The surface covered by the binder, on a DUF952 domain-containing protein from Pseudoalteromonas phenolica, was made of loops and short helical segments, with hydrophobic side chains lying alongside acidic ones. The binder was a nanobody of 120 residues, numbered here sequentially and not by an antibody scheme.

Target sequence: MKSAIYLILPRTQVADVLAQPFYITPSIESEGFIHACSELQIDYVVARFYEDKGPLALLKVDPDLITAEVKYEGATNNPELGLFPHIYGPLNTSAVVEVSELKYQ

Starting nanobody: QVQLQESGGGLVQPGGSLRLSCAASGFTFSGGLMSWVRQAPGEGREWVSSILQSSGFEFYAKSVKGRFTIARDNVKNTLYLLMDSLKSDDTAVYYCAKVDSDYQGTYVSWGQGTQVTVSS

Computed backbone of the complex, before any changes:
């Protein structure tokens, strides 16, 4: 598969999210897309946006299976992280190929 | 209660056009995504298009972009899907759906569906 795309969410939400055919986040309303990240960006995203959010899960998504358009946009001050994948529409949950627990300290 | 009723399906030849309608009741268009989702025989449900109720921003699946247009009429509380350049792969039951989200998850309210058949 092309480089996988990842979504991060609380572990308590995983079963309910995957029971639905589609997943959206509030960012659809406020920004027009779902935030996602590449593998190299996971630690940055967790540290920046998910500190103290309880136990987290990681959804691995095959971008070839995503029905919505994915654009790589946005950047940080760290150029080695690259651009972030943004999903322009609801994410079909059938594109999720792996669920794992995200361990952090 | 949210109620959604689709209409406008039918039999059409490849290359043809069709307009679907979805009459909504039990809510007004104020937030979330009003959506079209289709299901071909023996397959799972496939998202087709959504319109963001707050701004009118439109989203399309890659498979229909450039051929289908989503529209809404907030006075009539009605959602439309204008389908052009129809192909046999577009044959499916088309559902209107209201898709909402909160921090607990995504919630979908479904209509009953309308059959679209593209056949030579």

None of the nanobodies was made or assayed, and all structures and outcomes were computed. Each round applied one or more swaps to the best design so far, termed the reference, and compared the variant with it.

The first round made S101A in CDR3, where the serine had rested against the target's Ile24 and hydrogen-bonded to its backbone. As I read the prediction, the swap was a non-event for binding, and it was not kept. Alanine lost the hydrogen bond but stayed against Ile24, while framework Trp47 picked up the target's Gly89. The hydroxyl therefore seemed to contribute little.

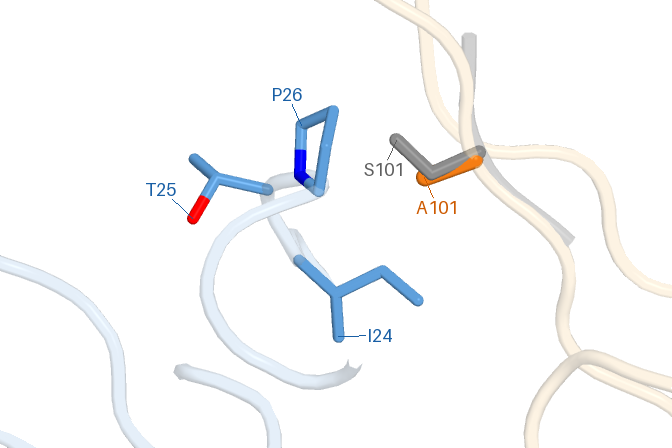
S101A is shown with the old side chain in gray, the new one in orange and the target's Ile24, Thr25 and Pro26 in blue. In every panel, a dashed line is a polar contact in that particular model; the text goes by what most predictions agree on, which may be fewer bonds.

The second round introduced L33I in CDR1, replacing a leucine that lay against the target's Ile24 and Ile28. The swap was evaluated for its effect on binding, and the computed verdict was strongly unfavorable. The variant could not be placed on the target with confidence, leaving no contacts to interpret. Isoleucine is about as hydrophobic as leucine but branches nearer the backbone, so the difficulty was probably one of shape.

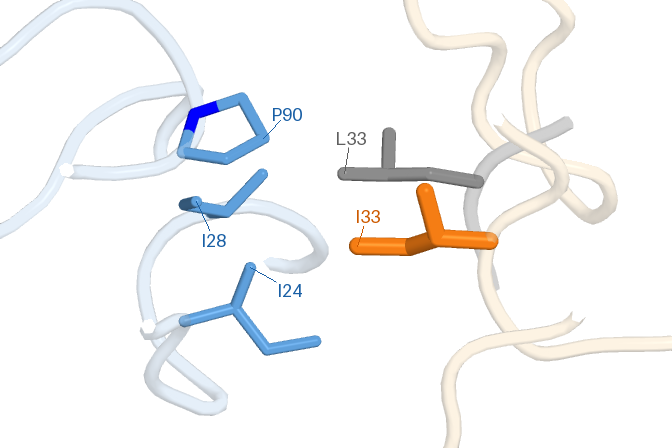
L33I is shown with the target's Ile24, Ile28 and Pro90.

The third round combined G32E, S54G, F59M and S101R. The binder's Gly32 had grazed the target's Glu29, to which Ser54 was hydrogen-bonded. Phe59 in CDR2 had lain against the target's Ile28, Gly32, Tyr88 and Gly89, and Ser101 had engaged its Ile24. Predicted binding under these swaps was severely impaired. No reliable complex emerged, and with all three CDRs altered at once, the loss could not be assigned to any one change.

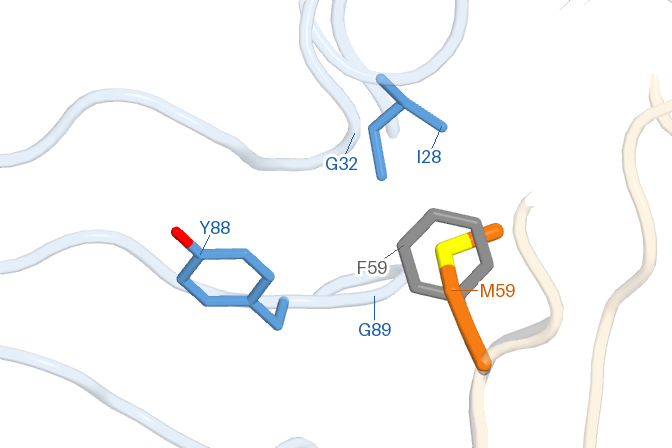
F59M is shown with the target's Ile28, Gly32, Tyr88 and Gly89.

The fourth round made F59M alone, removing the ring that spanned the target's Ile28, Gly32, Tyr88 and Gly89. Relative to the reference, it was predicted to be detrimental to binding. Methionine still reached Tyr88 and Gly89 but gave up Ile28 and Gly32, and the binder's Trp47 exchanged the target's Thr67 for Gly89. A thin, flexible chain apparently could not cover both sides of this patch as a flat ring did.

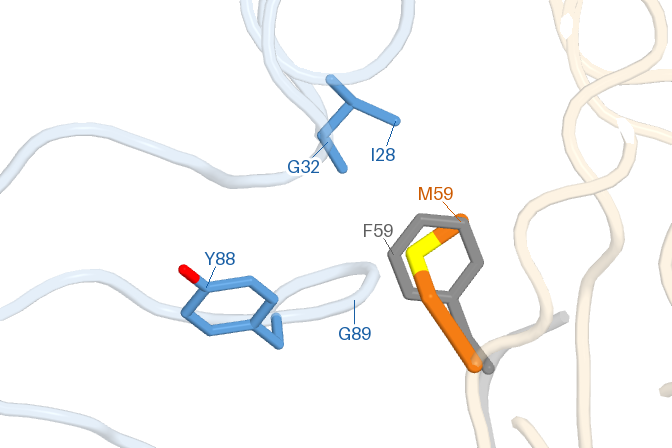
The single swap F59M is shown among the target's Ile28, Gly32, Tyr88 and Gly89.

The fifth round placed T106E in CDR3, where threonine had contacted the target's Tyr23 and hydrogen-bonded to the backbone of its Ile24. The nanobody ended up binding far worse in the prediction, and no dependable arrangement of the two proteins was found. A charged glutamate cannot donate a hydrogen bond as a hydroxyl can, and it may have been costly to bury against this largely nonpolar stretch.

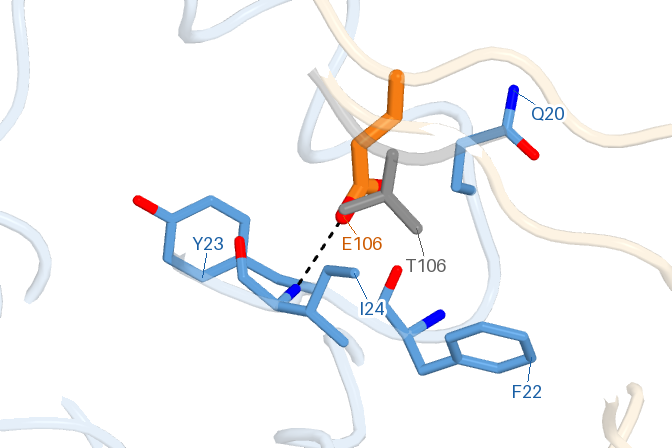
T106E is shown with the target's Gln20, Phe22, Tyr23 and Ile24.

The sixth round paired S50T with S54P in CDR2. Ser50 had only brushed the target's Pro90, whereas Ser54 had hydrogen-bonded to its Glu29. I took the computed result as a large loss for binding. The model gave no trustworthy placement. Proline lacks both a hydroxyl and a backbone NH to offer a glutamate, and it constrains the loop, but the added methyl at position 50 could also have been responsible.

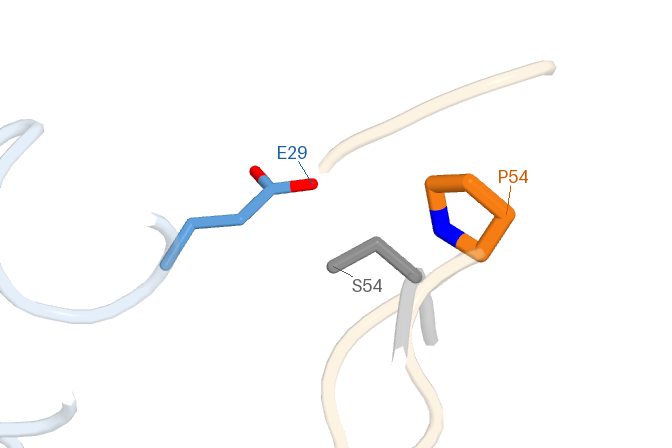
S54P is shown beside the target's Glu29.

The seventh round brought together L33W, Y103H, Q104Y and T106V. Leu33 had rested on the target's Ile24 and Ile28, and the backbone of Tyr103 had bonded to its Gln13. Gln104 had skimmed the target's Gln13 and Asp16, and Thr106 had held its Tyr23 and Ile24 backbone. When the set was assessed, the predicted effect on binding was unfavorable. Tryptophan kept the leucine's partners, but positions 103 and 104 made no lasting contact, and Val106 touched Ile24 without a hydrogen bond. The binder's Phe57 gained the target's Glu31 and Gly32, while Val37, Val99 and Trp110 lost the target's Phe22, Ile24 and Pro21, respectively. This suggested a shift away from the hydrophobic loop, although no single swap could be blamed.

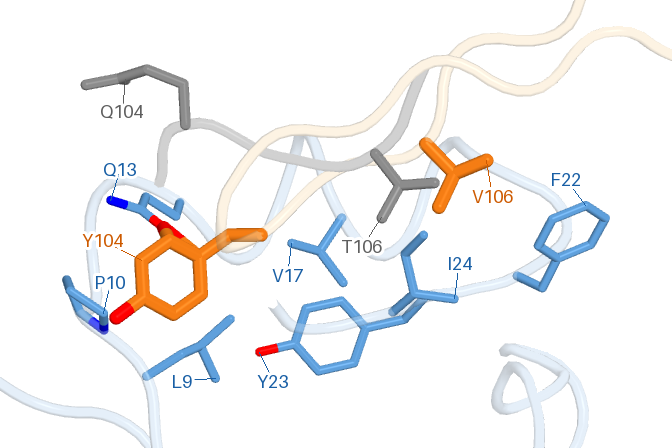
T106V and Q104Y are shown with target residues including Gln13, Val17, Phe22, Tyr23 and Ile24.

The eighth round made G31S in CDR1 and Q53V in CDR2, at positions that had no consistent contact with the target. Modelled binding was improved, and the variant became the reference. Ser31 lightly touched the target's Glu29, Val53 remained out of contact, and the binder's Val108 gained the target's Pro21. These small differences did not clearly explain the gain, which may have arisen from loop conformation.

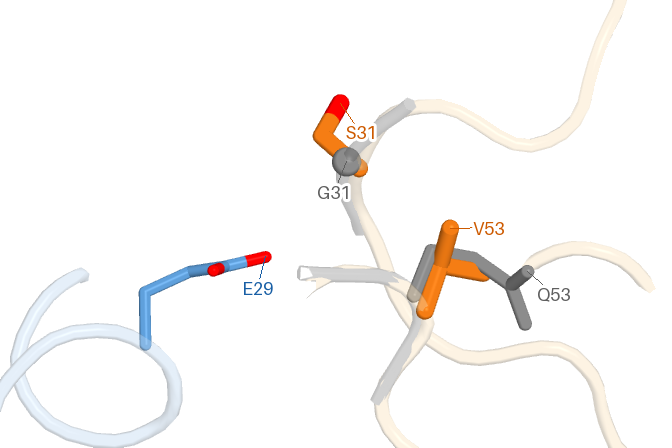
G31S and Q53V are shown with the target's Glu29.

The ninth round applied S31T, G32L, S54G and V108I. Ser31 had grazed the target's Glu29, and both Ser54 and the backbone of the binder's Gly32 had hydrogen-bonded to it. Val108 had lain on the target's Pro21. Compared with the reference, the combination was expected to harm binding. Positions 31, 32 and 54 all lost hold of Glu29. Ile108 added the target's Phe22 and Ser101 regained its bond to the Ile24 backbone, but Leu33, Thr106 and Trp110 parted from the target's Pro90, Tyr23 and Phe22, respectively. The losses, particularly around Glu29, plausibly outweighed the gains.

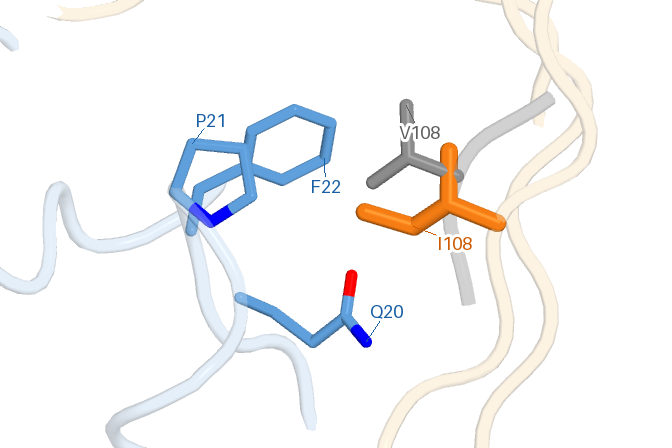
V108I is shown with the target's Gln20, Pro21 and Phe22.

The tenth round made L52S in CDR2, where leucine had pressed against the target's Ile28 and Glu29. With this swap the nanobody was predicted to bind better, and it was carried forward. Serine itself scarcely reached either residue, but the backbones of the binder's Val53, Ser54 and Ser55 now hydrogen-bonded to Glu29. Removing bulk probably let the loop close around the glutamate, whose charge is better served by backbone NH groups than by a hydrocarbon neighbor.

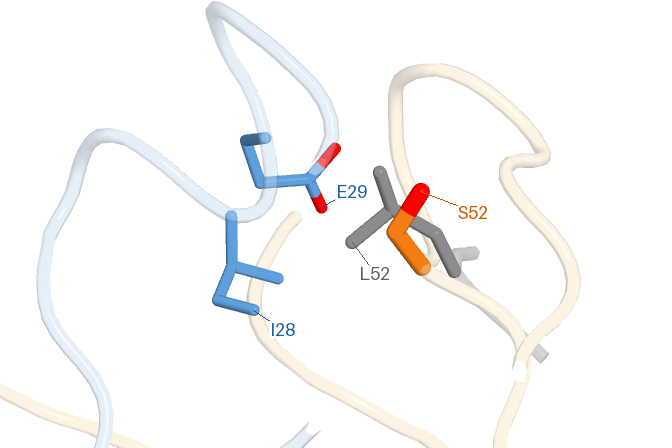
L52S is shown with the target's Ile28 and Glu29.

The eleventh round introduced T28I at a CDR1 position that made no persistent contact with the target. To my eye, the prediction showed no real change in binding, and the reference stood. The isoleucine was equally uninvolved, as would be expected outside the interface.

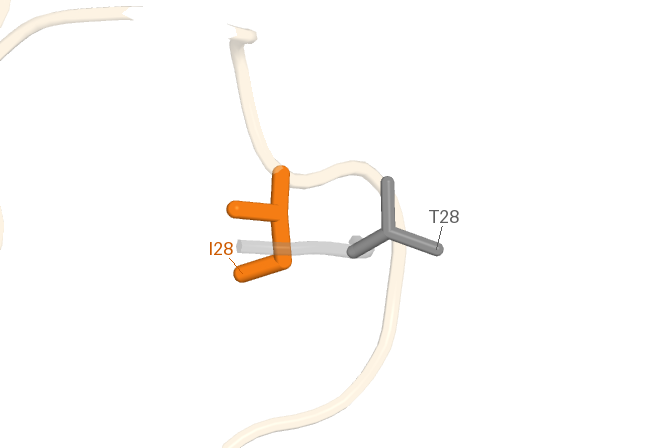
T28I is shown with no target residue near enough to be drawn.

The twelfth round combined S52V, V53A, T106R and Y107R. Ser52 had lightly touched the target's Ile28 and Glu29, and the Val53 backbone had bonded to the latter. Thr106 had engaged the target's Phe22, Tyr23 and Ile24 backbone, and Tyr107 had brushed its Gln20. On evaluation, the computed call for binding was unfavorable. Val52 sat against Ile28 and Glu29 much as leucine had, and the backbone bonds from positions 53 to 55 disappeared. Arg106 contacted the target's Asp16 instead of the threonine's partners, and Arg107 found no stable partner. The result fitted a need for a small residue at 52, though the changes in CDR3 could have mattered as much.

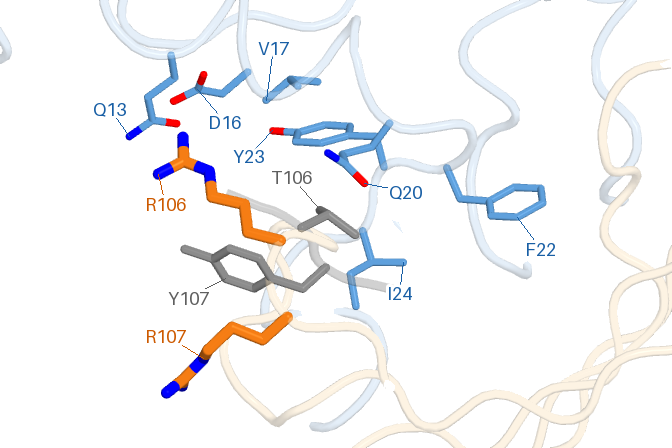
T106R and Y107R are shown with target residues including Asp16, Gln20, Phe22, Tyr23 and Ile24.

The thirteenth round made F59D, replacing the ring that covered the target's Ile28, Gly32, Tyr88 and Gly89. Predicted binding under this swap was greatly impaired, and the variant's position on the target was uncertain. Aspartate presumably removed even more nonpolar surface than methionine had, while bringing a negative charge near the target's Glu69.

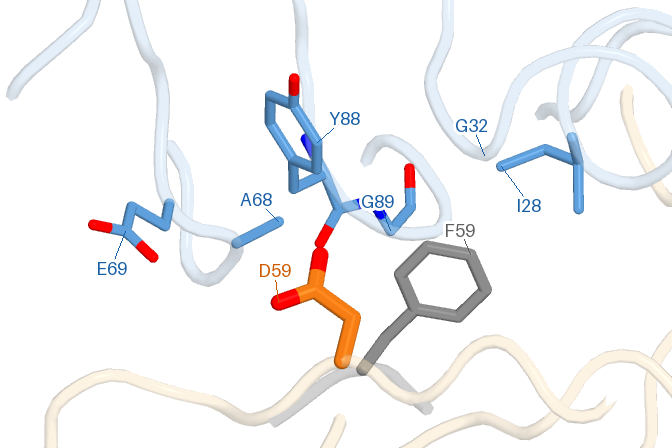
F59D, laid onto the earlier design's pose, is shown with the target's Ile28, Gly32, Ala68, Glu69, Tyr88 and Gly89.

The fourteenth round paired S54H with S55K. Both serines had bonded to the target's Glu29 through their backbones, and Ser55 through its hydroxyl as well. Relative to the reference, the pair was predicted to be neutral for binding, and it was not retained. Both backbone bonds survived, His54 leaned on Glu29, and Lys55 bonded to the backbone of the target's Ser30. The grip on the glutamate thus appeared to depend mainly on the main chain, and a nearby positive charge brought no evident advantage.

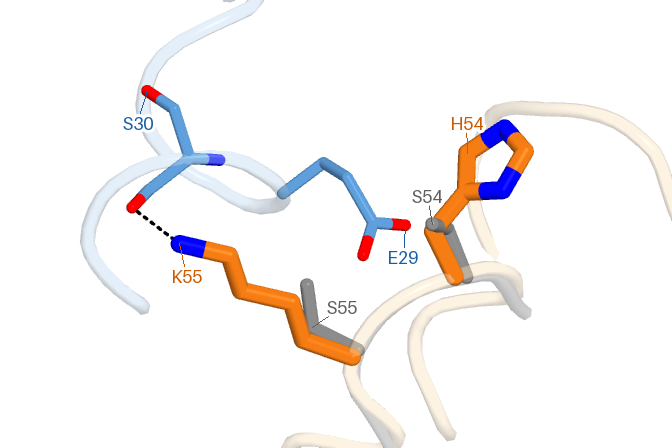
S54H and S55K are shown with the target's Glu29 and Ser30.

The fifteenth round introduced V99F in CDR3, where valine had touched only the target's Ile24. The nanobody ended up with better computed binding and became the reference. Phenylalanine kept Ile24 and extended to the target's Phe22 and Pro90. Elsewhere, Lys62 and Thr106 gained packing against the target's Ala68 and Ile24, respectively, while Ser55 lost a bond to Glu29 and Val108 left Pro21. The larger side chain probably filled hydrophobic space between two target loops that valine had left open.

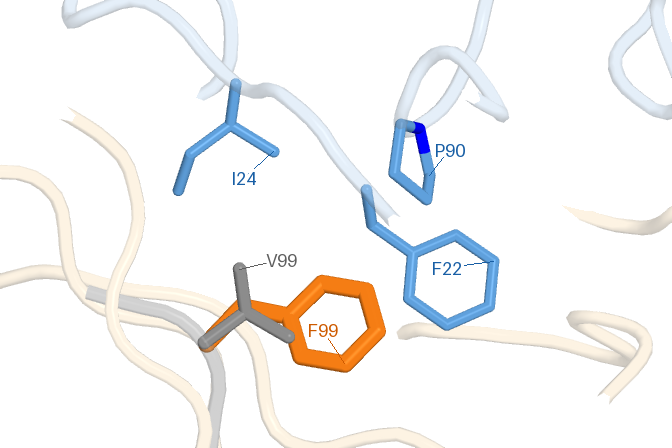
V99F is shown with the target's Phe22, Ile24 and Pro90.

The sixteenth round made T106I, at a threonine that now lay against the target's Phe22 and Ile24 and bonded to the Ile24 backbone. As I saw it, the prediction was a loss for binding. Isoleucine contacted the target's Tyr23 and Ile24 but made no hydrogen bond. Every replacement tried here had removed the hydroxyl and fared worse, alone or in company, which suggested that nonpolar contact could not substitute for this bond.

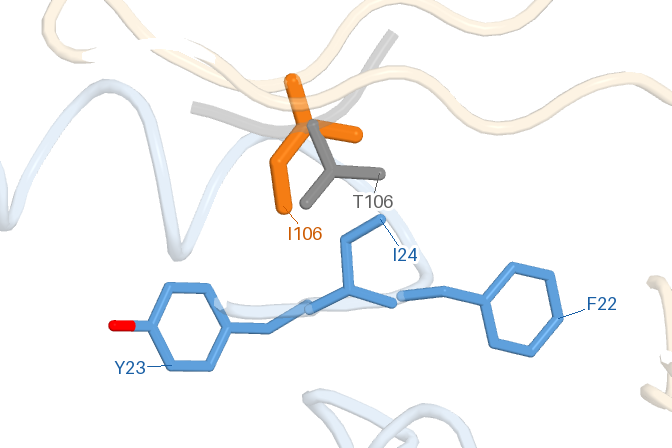
T106I is shown with the target's Phe22, Tyr23 and Ile24.

The seventeenth round altered CDR3 with S101A, D102I, Y103P and V108I. Ser101 had rested on the target's Ile24 and Tyr103 had just reached its Gln13, while Asp102 and Val108 had no regular partners. The set was evaluated, the predicted effect on binding was favorable, and all four swaps were kept. Ala101 lay along the target's Ile24, Thr25 and Pro26, the Pro103 backbone bonded to its Gln13, and Ile108 covered its Pro21 and Phe22. Ile102 made no sustained contact, and Thr106 lost its packing on Ile24. Broader nonpolar contact and a stiffer loop may both have helped. Credit could not be apportioned, however, as S101A alone had earlier been neutral and V108I had appeared in a losing combination.

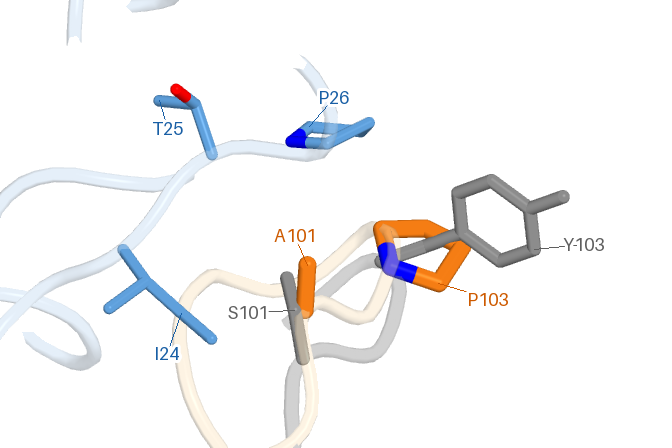
S101A and Y103P are shown with the target's Ile24, Thr25 and Pro26.

The eighteenth round made F99I, where phenylalanine had contacted the target's Phe22, Ile24 and Pro90. Modelled binding was preserved, and the reference was left unchanged. Isoleucine reached the same residues, implying that the site called for a hydrophobic side chain longer than valine, though not necessarily an aromatic one.

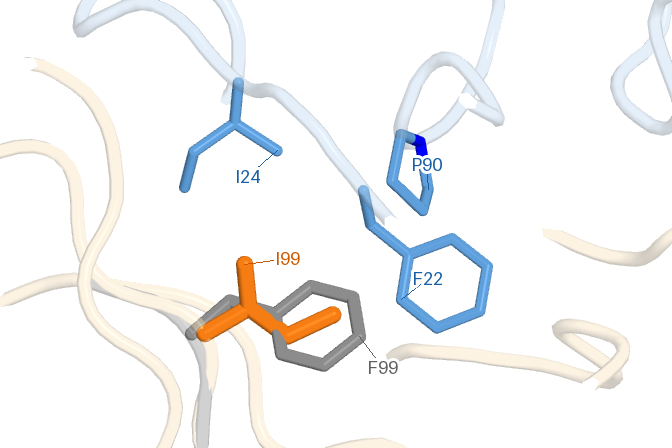
F99I is shown with the target's Phe22, Ile24 and Pro90.

The nineteenth round introduced S55H in CDR2, where serine had hydrogen-bonded to the backbone of the target's Glu29. Against the reference, the swap was expected to be neutral for binding, and it was not adopted. Histidine made an equivalent bond, which, like the earlier lysine, suggested room for larger polar side chains.

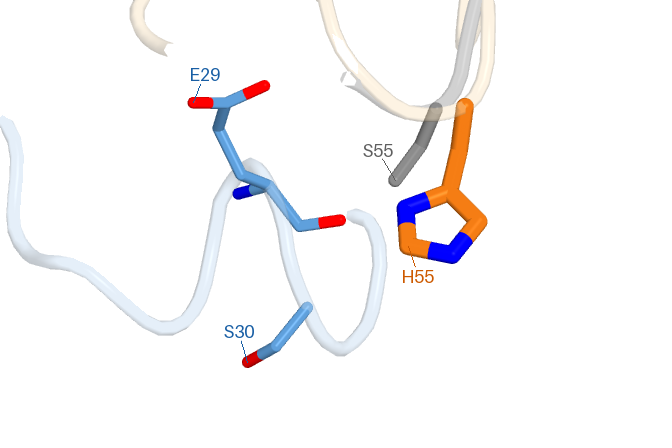
S55H is shown with the target's Glu29 and Ser30.

The best design overall was that of the seventeenth round. It carried G31S, L52S, Q53V, V99F, S101A, D102I, Y103P and V108I, had a confidently modelled interface, and was predicted to bind far better than the starting nanobody.

Final nanobody: QVQLQESGGGLVQPGGSLRLSCAASGFTFSSGLMSWVRQAPGEGREWVSSISVSSGFEFYAKSVKGRFTIARDNVKNTLYLLMDSLKSDDTAVYYCAKFDAIPQGTYISWGQGTQVTVSS

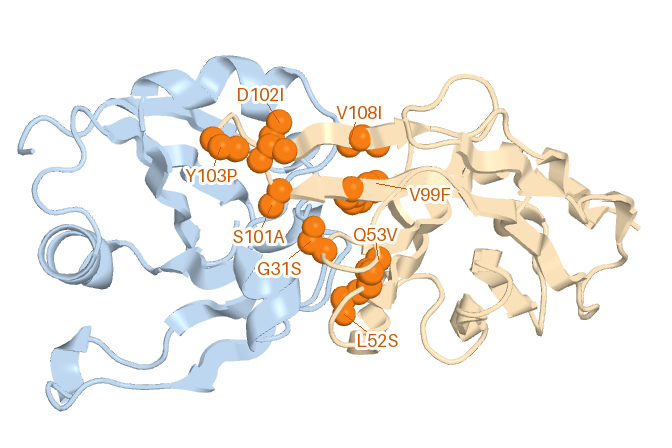
The whole final complex is shown with the target in pale blue, the binder in pale orange and the side chains that differ from the start as orange spheres.

Taken together, the predictions favored a binder that covered the target's Pro21, Phe22, Ile24, Ile28 and Pro90 with well-fitted nonpolar side chains. This meant leucine at binder position 33, phenylalanine at 59, and phenylalanine or isoleucine at 99, with Ala101, Ile102, Pro103 and Ile108 favored as a group. Framework Val37, Trp47 and Trp110 completed this cover, while Lys62 bonded to the backbone of the target's Ile66 and Thr67 and Lys65 formed a salt bridge with its Glu69, although none of these framework positions was varied.

The predictions also favored two polar anchors. One was threonine at 106, bonded to the backbone of the target's Ile24. The other was a CDR2 backbone gathered around the target's Glu29, with a small serine at 52 and some freedom among polar residues at 54 and 55. They argued against isoleucine at 33, renewed bulk at 52, a flexible or acidic replacement for the ring at 59, and loss of the hydroxyl at 106. Glycine and proline at 54 also appeared best avoided, though they were seen only alongside other swaps.